# Shaping a minibinder for biotin carboxyl carrier protein

The target is the biotin carboxyl carrier protein of bacterial acetyl-CoA carboxylase.

Target sequence: ATALRPSRPEPAQRVPVSDTADGVVAPLFGVAYLQPDPDAPPFVTVGQAITAGTTLCVIEAMKMFHEVRADRDGAVAAILVSTGQEVEAGQELMRIR

Starting binder: SYYEERRGAISLEENERFMRHVTKEERPLFRRIMRALRRGASIEDARELFRRYMEGEASLEELVEEFLRRQ

The two are predicted to dock like this:
Amino acid sequence: ATALRPSRPEPAQRVPVSDTADGVVAPLFGVAYLQPDPDAPPFVTVGQAITAGTTLCVIEAMKMFHEVRADRDGAVAAILVSTGQEVEAGQELMRIR
Amino acid sequence: SYYEERRGAISLEENERFMRHVTKEERPLFRRIMRALRRGASIEDARELFRRYMEGEASLEELVEEFLRRQ
């Protein structure tokens, strides 16, 4: 098989999938979860007012869990992914307006 | 809670940085690793695979084969 090039992390730009200011994108390839535990209510719901720092979801990769937090105040306009859904870096997860 | 599963030598920041750059060609290989982890494969072995790949020690294909063989 063709060997993949060993890599020093390149400072290559990964352009987010969403170009709008209200899009929240996945920071990494992984699996999205919209609640902190299977039995818990979701971190946020559509229409919910939120502040900067609010946890919106988590992305699991290699058994490590990465919180996705709001970077501004606003309200959740849409949730574009489901718990258990595989997401790629830059994929739009939610819209905050 | 999902927050309590950190193990091995690679920090959360290093894991995020690495997984941000996974290419479309690499996704199936990482999917195999993640599936194995869900079935109880060694998290420590997976973290070592990460380290070796980031340091350029071998191709991802080779590292995944080694990892799966050890499980």

Every structure and effect on binding here comes from a prediction model, so treat each as a plausible estimate rather than a measurement.

## The binder's opening loop and the surface around target Phe29

The first variant, A9G, is predicted to bind more tightly than the starting design and becomes the incumbent, the design on which further mutations are made. The starting binder has no reliable placement on the target, and its new Gly9 makes no lasting contact. Glycine may let this loop bend into a more useful shape, but the contacts do not explain the result.

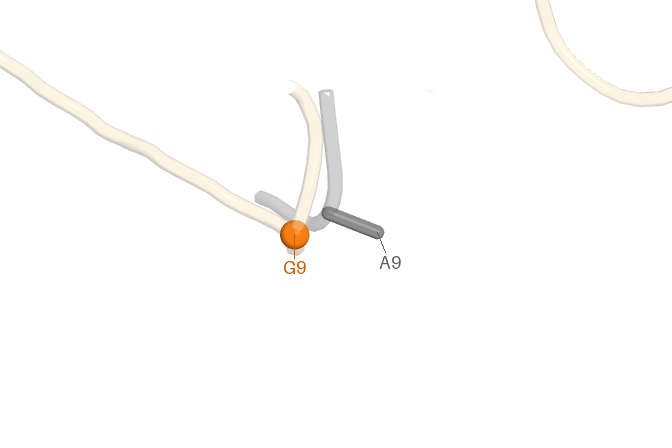
A9G, with no target residue near enough to draw; close-ups show the old side chain in gray, the new in orange and target residues in blue. Only one of the repeated predictions is pictured each time, with dashes for its possible hydrogen bonds; the text follows the consensus of the predictions, so the two can differ.

E16Q+M19E+R31K is a predicted gain and is carried forward. In the binder's first helix, Glu16 only grazed the target, while Gln16 hydrogen-bonds to the backbone of target Pro27. Glu19 gives up methionine's packing against target Ala61 and Met62 but stays against Leu28 and Phe29, hydrogen-bonding to the latter's backbone. In the second helix, Lys31 lies against target Phe29 and forms a salt bridge with Glu88, where arginine paired with Glu86. The whole binder shifts, so no single mutation can take the credit from this comparison.

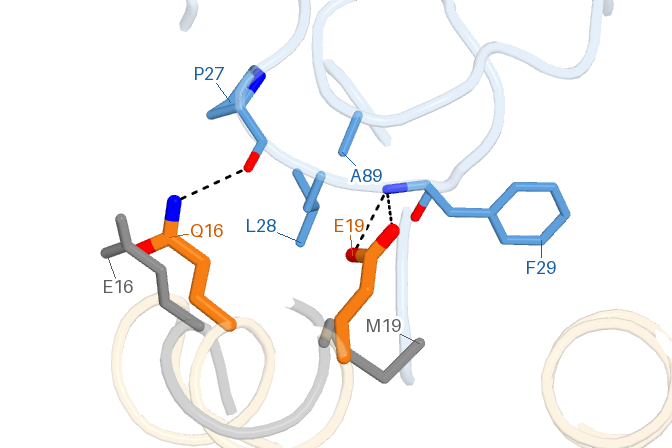
M19E and E16Q near target Pro27, Leu28, Phe29 and Ala89, with the old binder overlaid on the new pose.

N15Q+R27Y+M34A is expected to be a stronger binder and takes over as incumbent. The binder's Gln15 keeps asparagine's packing against target Leu28 and Met62 and, being one carbon longer, also reaches the Phe29 backbone with a hydrogen bond. Tyr27 trades a salt bridge with target Glu88 for packing against it and a hydrogen bond to the Ala89 backbone. The binder's small Ala34 still touches target Phe29 and Met62, though no longer Ala61.

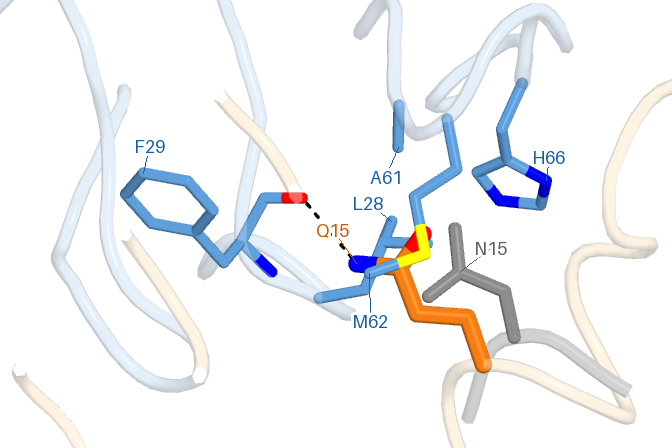
N15Q among target Leu28, Phe29, Ala61, Met62 and His66.

H21R brings a large predicted loss and is dropped. His21, in the binder's first helix, has no stable target contact, yet with arginine there the binder can no longer be placed reliably. The longer, charged side chain may disturb the helix or its neighbors, though no lost contact at this position accounts for it.

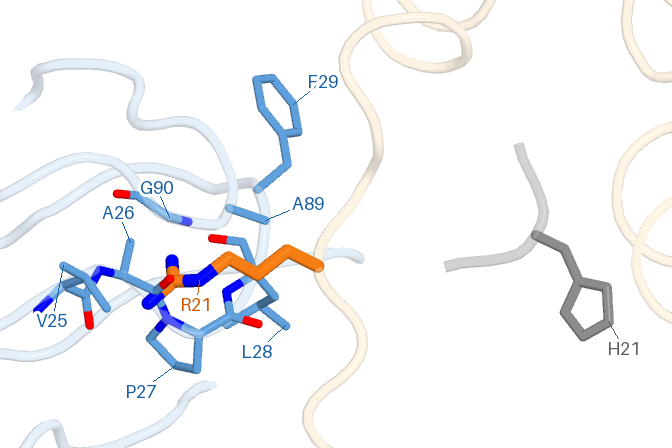
H21R overlaid on the incumbent's pose, near target Pro27, Leu28, Phe29 and Ala89.

## Around target Met62, and an outlying binder loop

A46M is predicted to bind more tightly and is kept. Alanine in the binder's third helix made no steady contact, whereas methionine just reaches target Met62. Elsewhere, binder Gln15 gains a hydrogen bond to the Met62 backbone, while binder Ile10 loses one and Phe50 loses its packing there. A longer nonpolar side chain plausibly helps enclose the target's methionine.

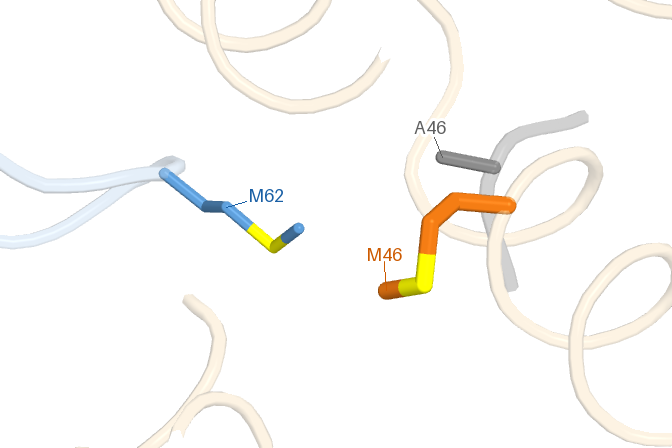
A46M beside target Met62.

S59P leaves predicted binding about the same, so the incumbent stays. Neither serine nor proline in this binder loop holds a contact with the target, and the stiffer backbone seems to matter little.

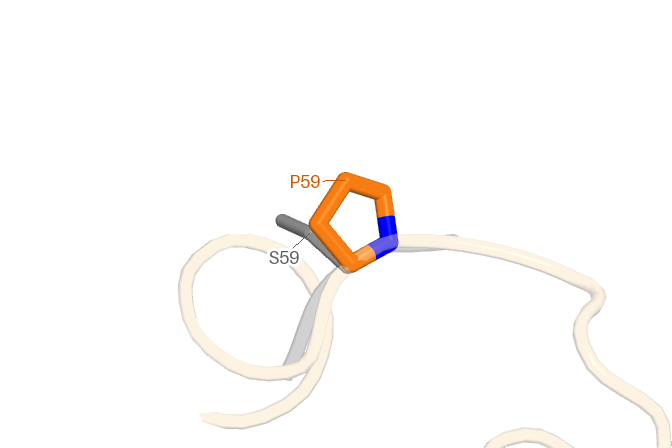
S59P, with no target residue close enough to show.

L37V gives a predicted gain and joins the incumbent. Leucine in the binder's second helix touched target Met62 and Lys63, and the shorter valine touches only Met62. Binder Met46 now settles against Met62 too, and binder Arg35 meets target Phe29, although some packing on target Lys63 and Ala61 is lost. Trimming one side chain may let its neighbors fit more closely.

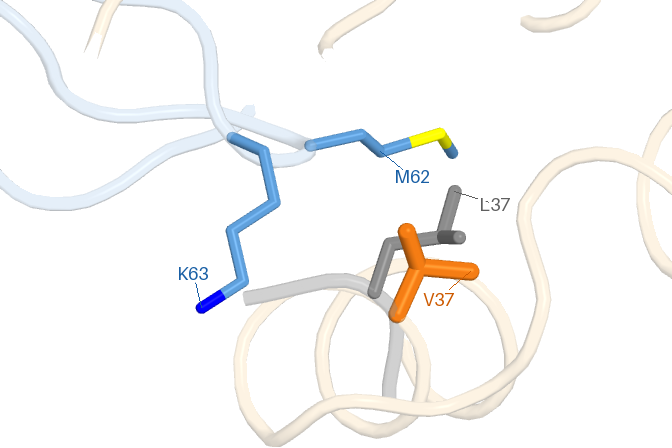
L37V next to target Met62 and Lys63.

## The first helix against target Leu28 and Phe29

E19M is predicted to bind far more weakly and is discarded. The binder's Glu19 lay against target Leu28 and Phe29 and hydrogen-bonded to the Phe29 backbone. Methionine instead touches target Gln13, outside the main site, and binder Gln15 also loses its hold on Leu28 and Phe29. A nonpolar patch does not automatically favor a more nonpolar partner, perhaps because its backbone offers polar contacts too.

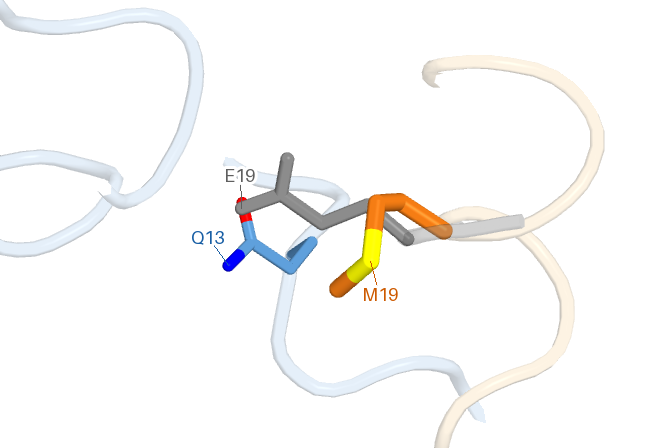
E19M with target Gln13, the old binder overlaid on the new pose.

Q16A+E19R+K31A is expected to be a much weaker binder, and the incumbent stands. Ala16 loses the hydrogen bond to target Pro27, Arg19 leaves target Leu28 and Phe29 to bond with His66, and Ala31 still touches target Phe29 but cannot pair with Glu88. The binder shifts as well. Losing these polar anchors together is a likely cause, though their shares cannot be separated.

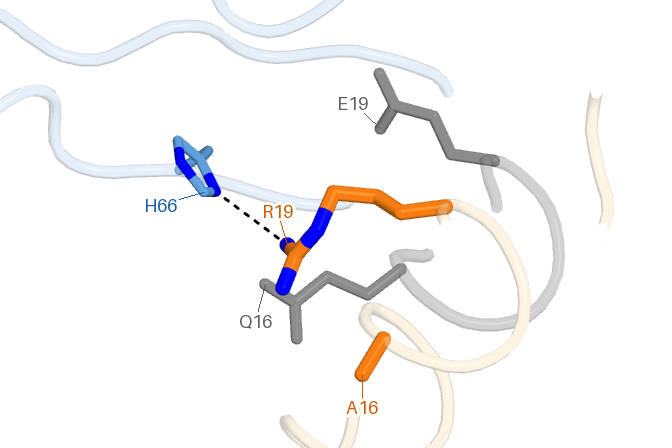
E19R and Q16A with target His66, the old binder overlaid on the new pose.

E19A is a large predicted loss and is set aside. Alanine lacks the reach and polar tip that binder Glu19 brings to target Leu28 and Phe29, and the binder no longer finds a dependable position. Since methionine also fares badly, glutamate's particular shape and polarity seem to matter more than bulk alone.

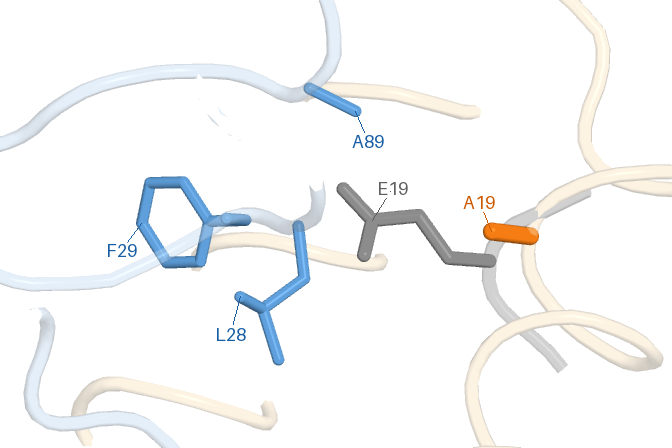
E19A overlaid on the incumbent's pose, near target Leu28, Phe29 and Ala89.

## The rim of the interface

E5R makes no real difference to predicted binding and is not adopted. Glu5, in the binder's opening loop, only brushes target Phe65, and arginine makes no lasting contact. With so little engagement, even a charge reversal appears to be tolerated.

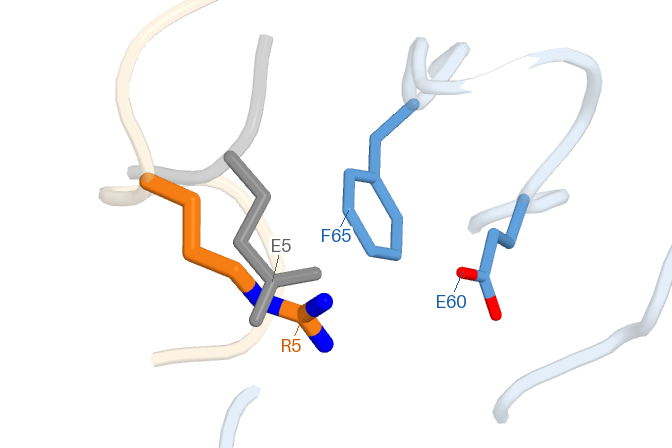
E5R near target Glu60 and Phe65.

L12A is expected to bind about as well as the incumbent, which keeps its leucine. Leu12, in the binder's first helix, rests against target Pro27 and Leu28, while alanine merely skims Leu28, Met64 and His66. Binder Tyr3 also loses its packing against target Glu67. Some visible contacts apparently contribute little.

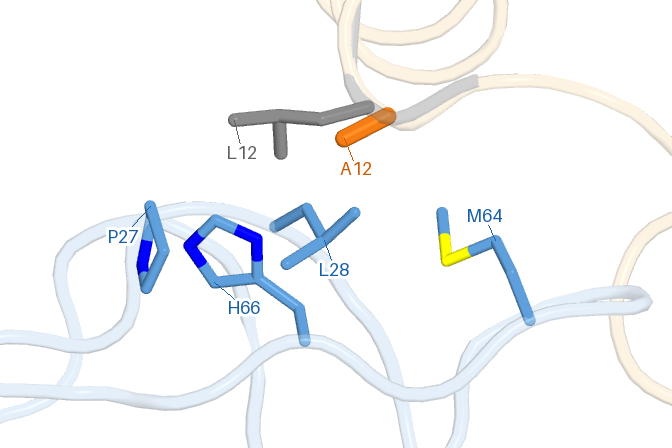
L12A among target Pro27, Leu28, Met64 and His66.

Y27R is predicted to bind more weakly, so tyrosine stays. Arginine restores the salt bridge to target Glu88 but gives up the ring's packing there and the hydrogen bond to the Ala89 backbone. Binder Arg35 also loses its packing against target Phe29 and Glu86. This isolates one of the earlier combined mutations and suggests that tyrosine's fit is worth more here than a charge pair.

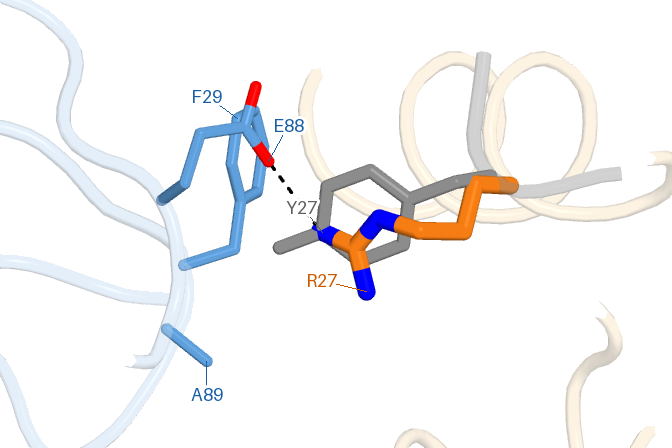
Y27R beside target Phe29, Glu88 and Ala89.

Y2Q+L12Y+R35Q is a predicted loss and is not kept. The binder's Tyr2 lay across target Tyr33, Pro36, Asp37 and Pro38, with hydrogen bonds to Gln35 and the Pro36 backbone, whereas glutamine only grazes Pro36 and Glu67. Binder Tyr12 keeps leucine's contacts and adds target His66. At binder position 35, glutamine still touches target Phe29 but replaces the Glu86 salt bridge with a hydrogen bond. The lost ring and lost charge are both plausible causes, but neither is tested alone.

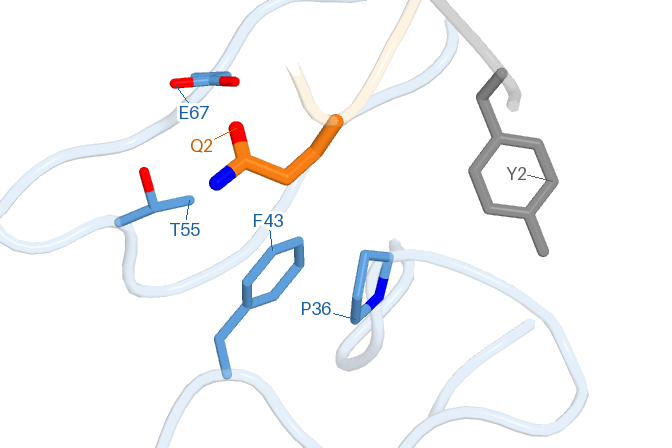
Y2Q near target Pro36, Phe43, Thr55 and Glu67, with the old binder overlaid on the new pose.

## The second helix and the target's glutamates

R7Q+K31Q+R38E is expected to bind much more weakly and is rejected. Binder Arg7 had only a glancing contact with target Lys63, which glutamine loses. Gln31 stays against target Phe29 but turns the Glu88 salt bridge into a hydrogen bond. Glu38 loses arginine's salt bridge to target Glu86 and puts a negative charge beside Glu60, while picking up backbone hydrogen bonds with Met62 and Lys63. A poorer charge match to this acidic surface probably outweighs the new bonds.

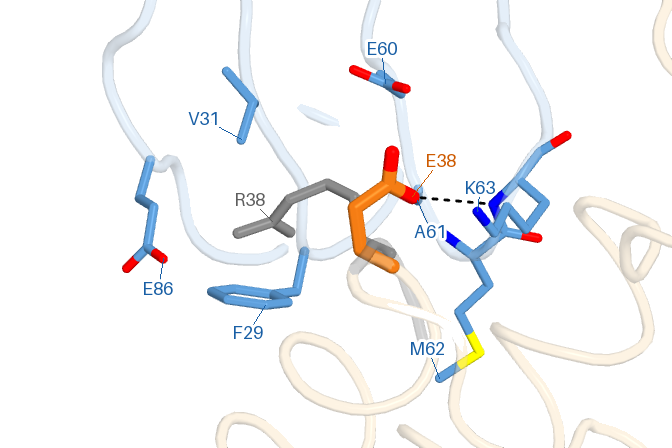
R38E with target residues including Val31, Glu60, Met62, Lys63 and Glu86.

K31R produces a large predicted loss, and lysine is retained. Both side chains lie against target Phe29 and form a salt bridge with Glu88, and binder Tyr27 even gains a contact with Phe29. The contacts do not explain the drop. Arginine's broad, flat tip may simply fit this spot less well than lysine's compact amine.

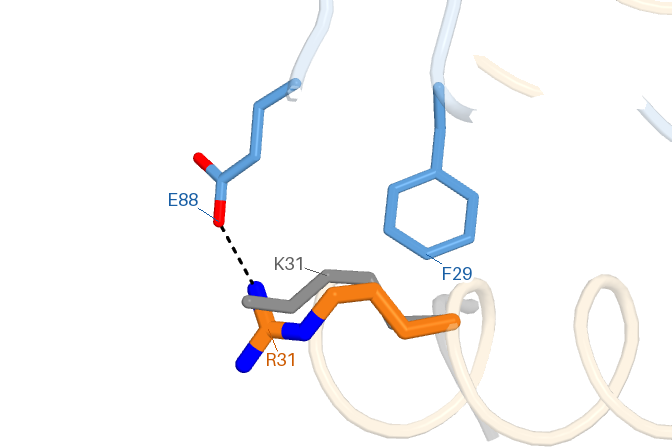
K31R beside target Phe29 and Glu88.

## The binder's pocket for target Met62

M46A is expected to be a weaker binder, so methionine remains. Alanine withdraws the binder's position 46 from target Met62. Binder Phe50 and Ile10 regain their earlier contacts with that residue, apparently without making up the difference. The result agrees with the predicted gain from the opposite mutation.

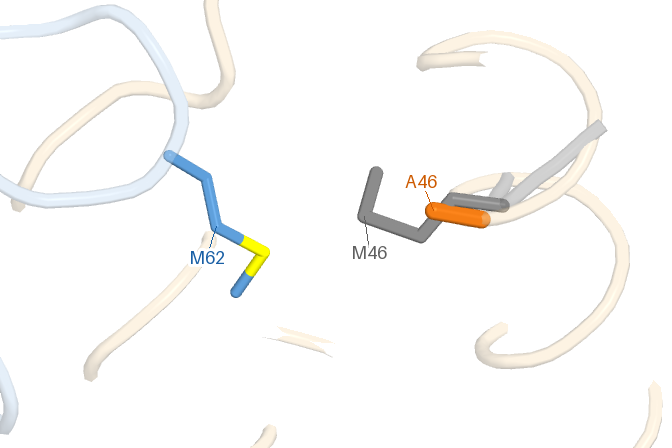
M46A near target Met62.

V37I leaves predicted binding essentially unchanged, and the incumbent keeps valine. Isoleucine maintains the binder's contact with target Met62 and adds one with Lys63. Leucine touched both too yet fared worse than valine, so the useful feature may be the branch next to the backbone that valine and isoleucine share.

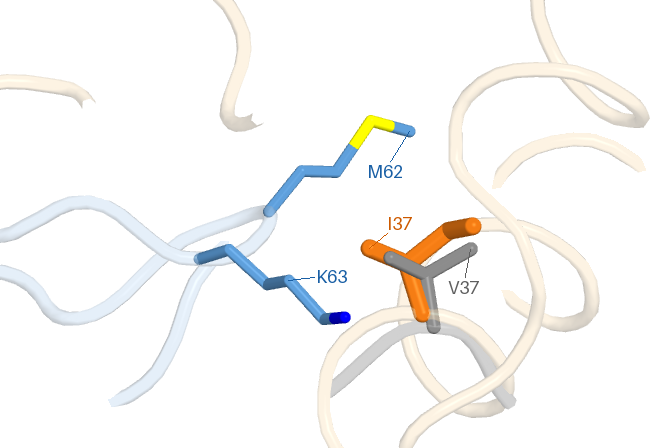
V37I next to target Met62 and Lys63.

## The whole interface

The best design carries A9G+N15Q+E16Q+M19E+R27Y+R31K+M34A+L37V+A46M. It is predicted to bind far more tightly than the starting binder, with a confidently modelled interface.

Final binder: SYYEERRGGISLEEQQRFERHVTKEEYPLFKRIARAVRRGASIEDMRELFRRYMEGEASLEELVEEFLRRQ

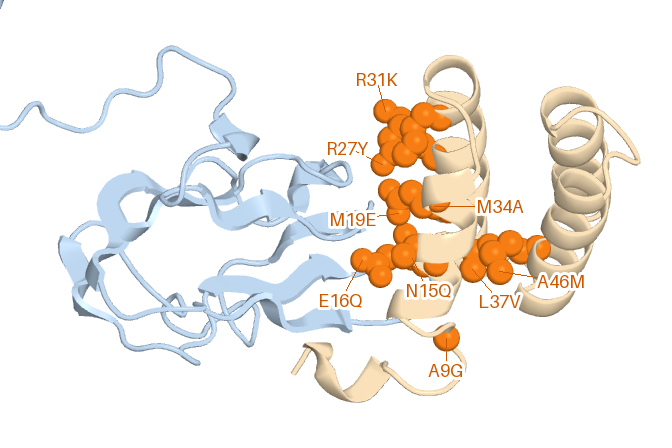
The final complex, with the target in pale blue, the binder in pale orange and side chains that differ from the start as orange spheres.

The predictions favor a binder that surrounds the target's nonpolar Leu28, Phe29 and Met62. The binder's Phe30 and Ala34 touch both Phe29 and Met62, and the fit around Met62 benefits from a compact branched residue at 37 and methionine over alanine at 46. Polar side chains tie this packing to the target's backbone: binder Gln15, Gln16, Glu19 and Tyr27. Single mutations support the last two, especially Glu19.

The target's Glu86 and Glu88 appear to want positive partners, supplied by binder Lys31, Arg35 and Arg38, with lysine strongly preferred to arginine at 31. Binder Tyr2 and Tyr3 extend the interface toward target Pro36 and Glu67, though their individual worth is untested. Binder positions 5, 12 and 59 tolerate the single mutations tried.

The predictions argue against replacing binder Glu19, placing arginine at 21, 27 or 31, and probably against bringing an acidic side chain next to target Glu60. They also favor glycine at binder position 9, which, like His21, matters without making any steady contact with the target.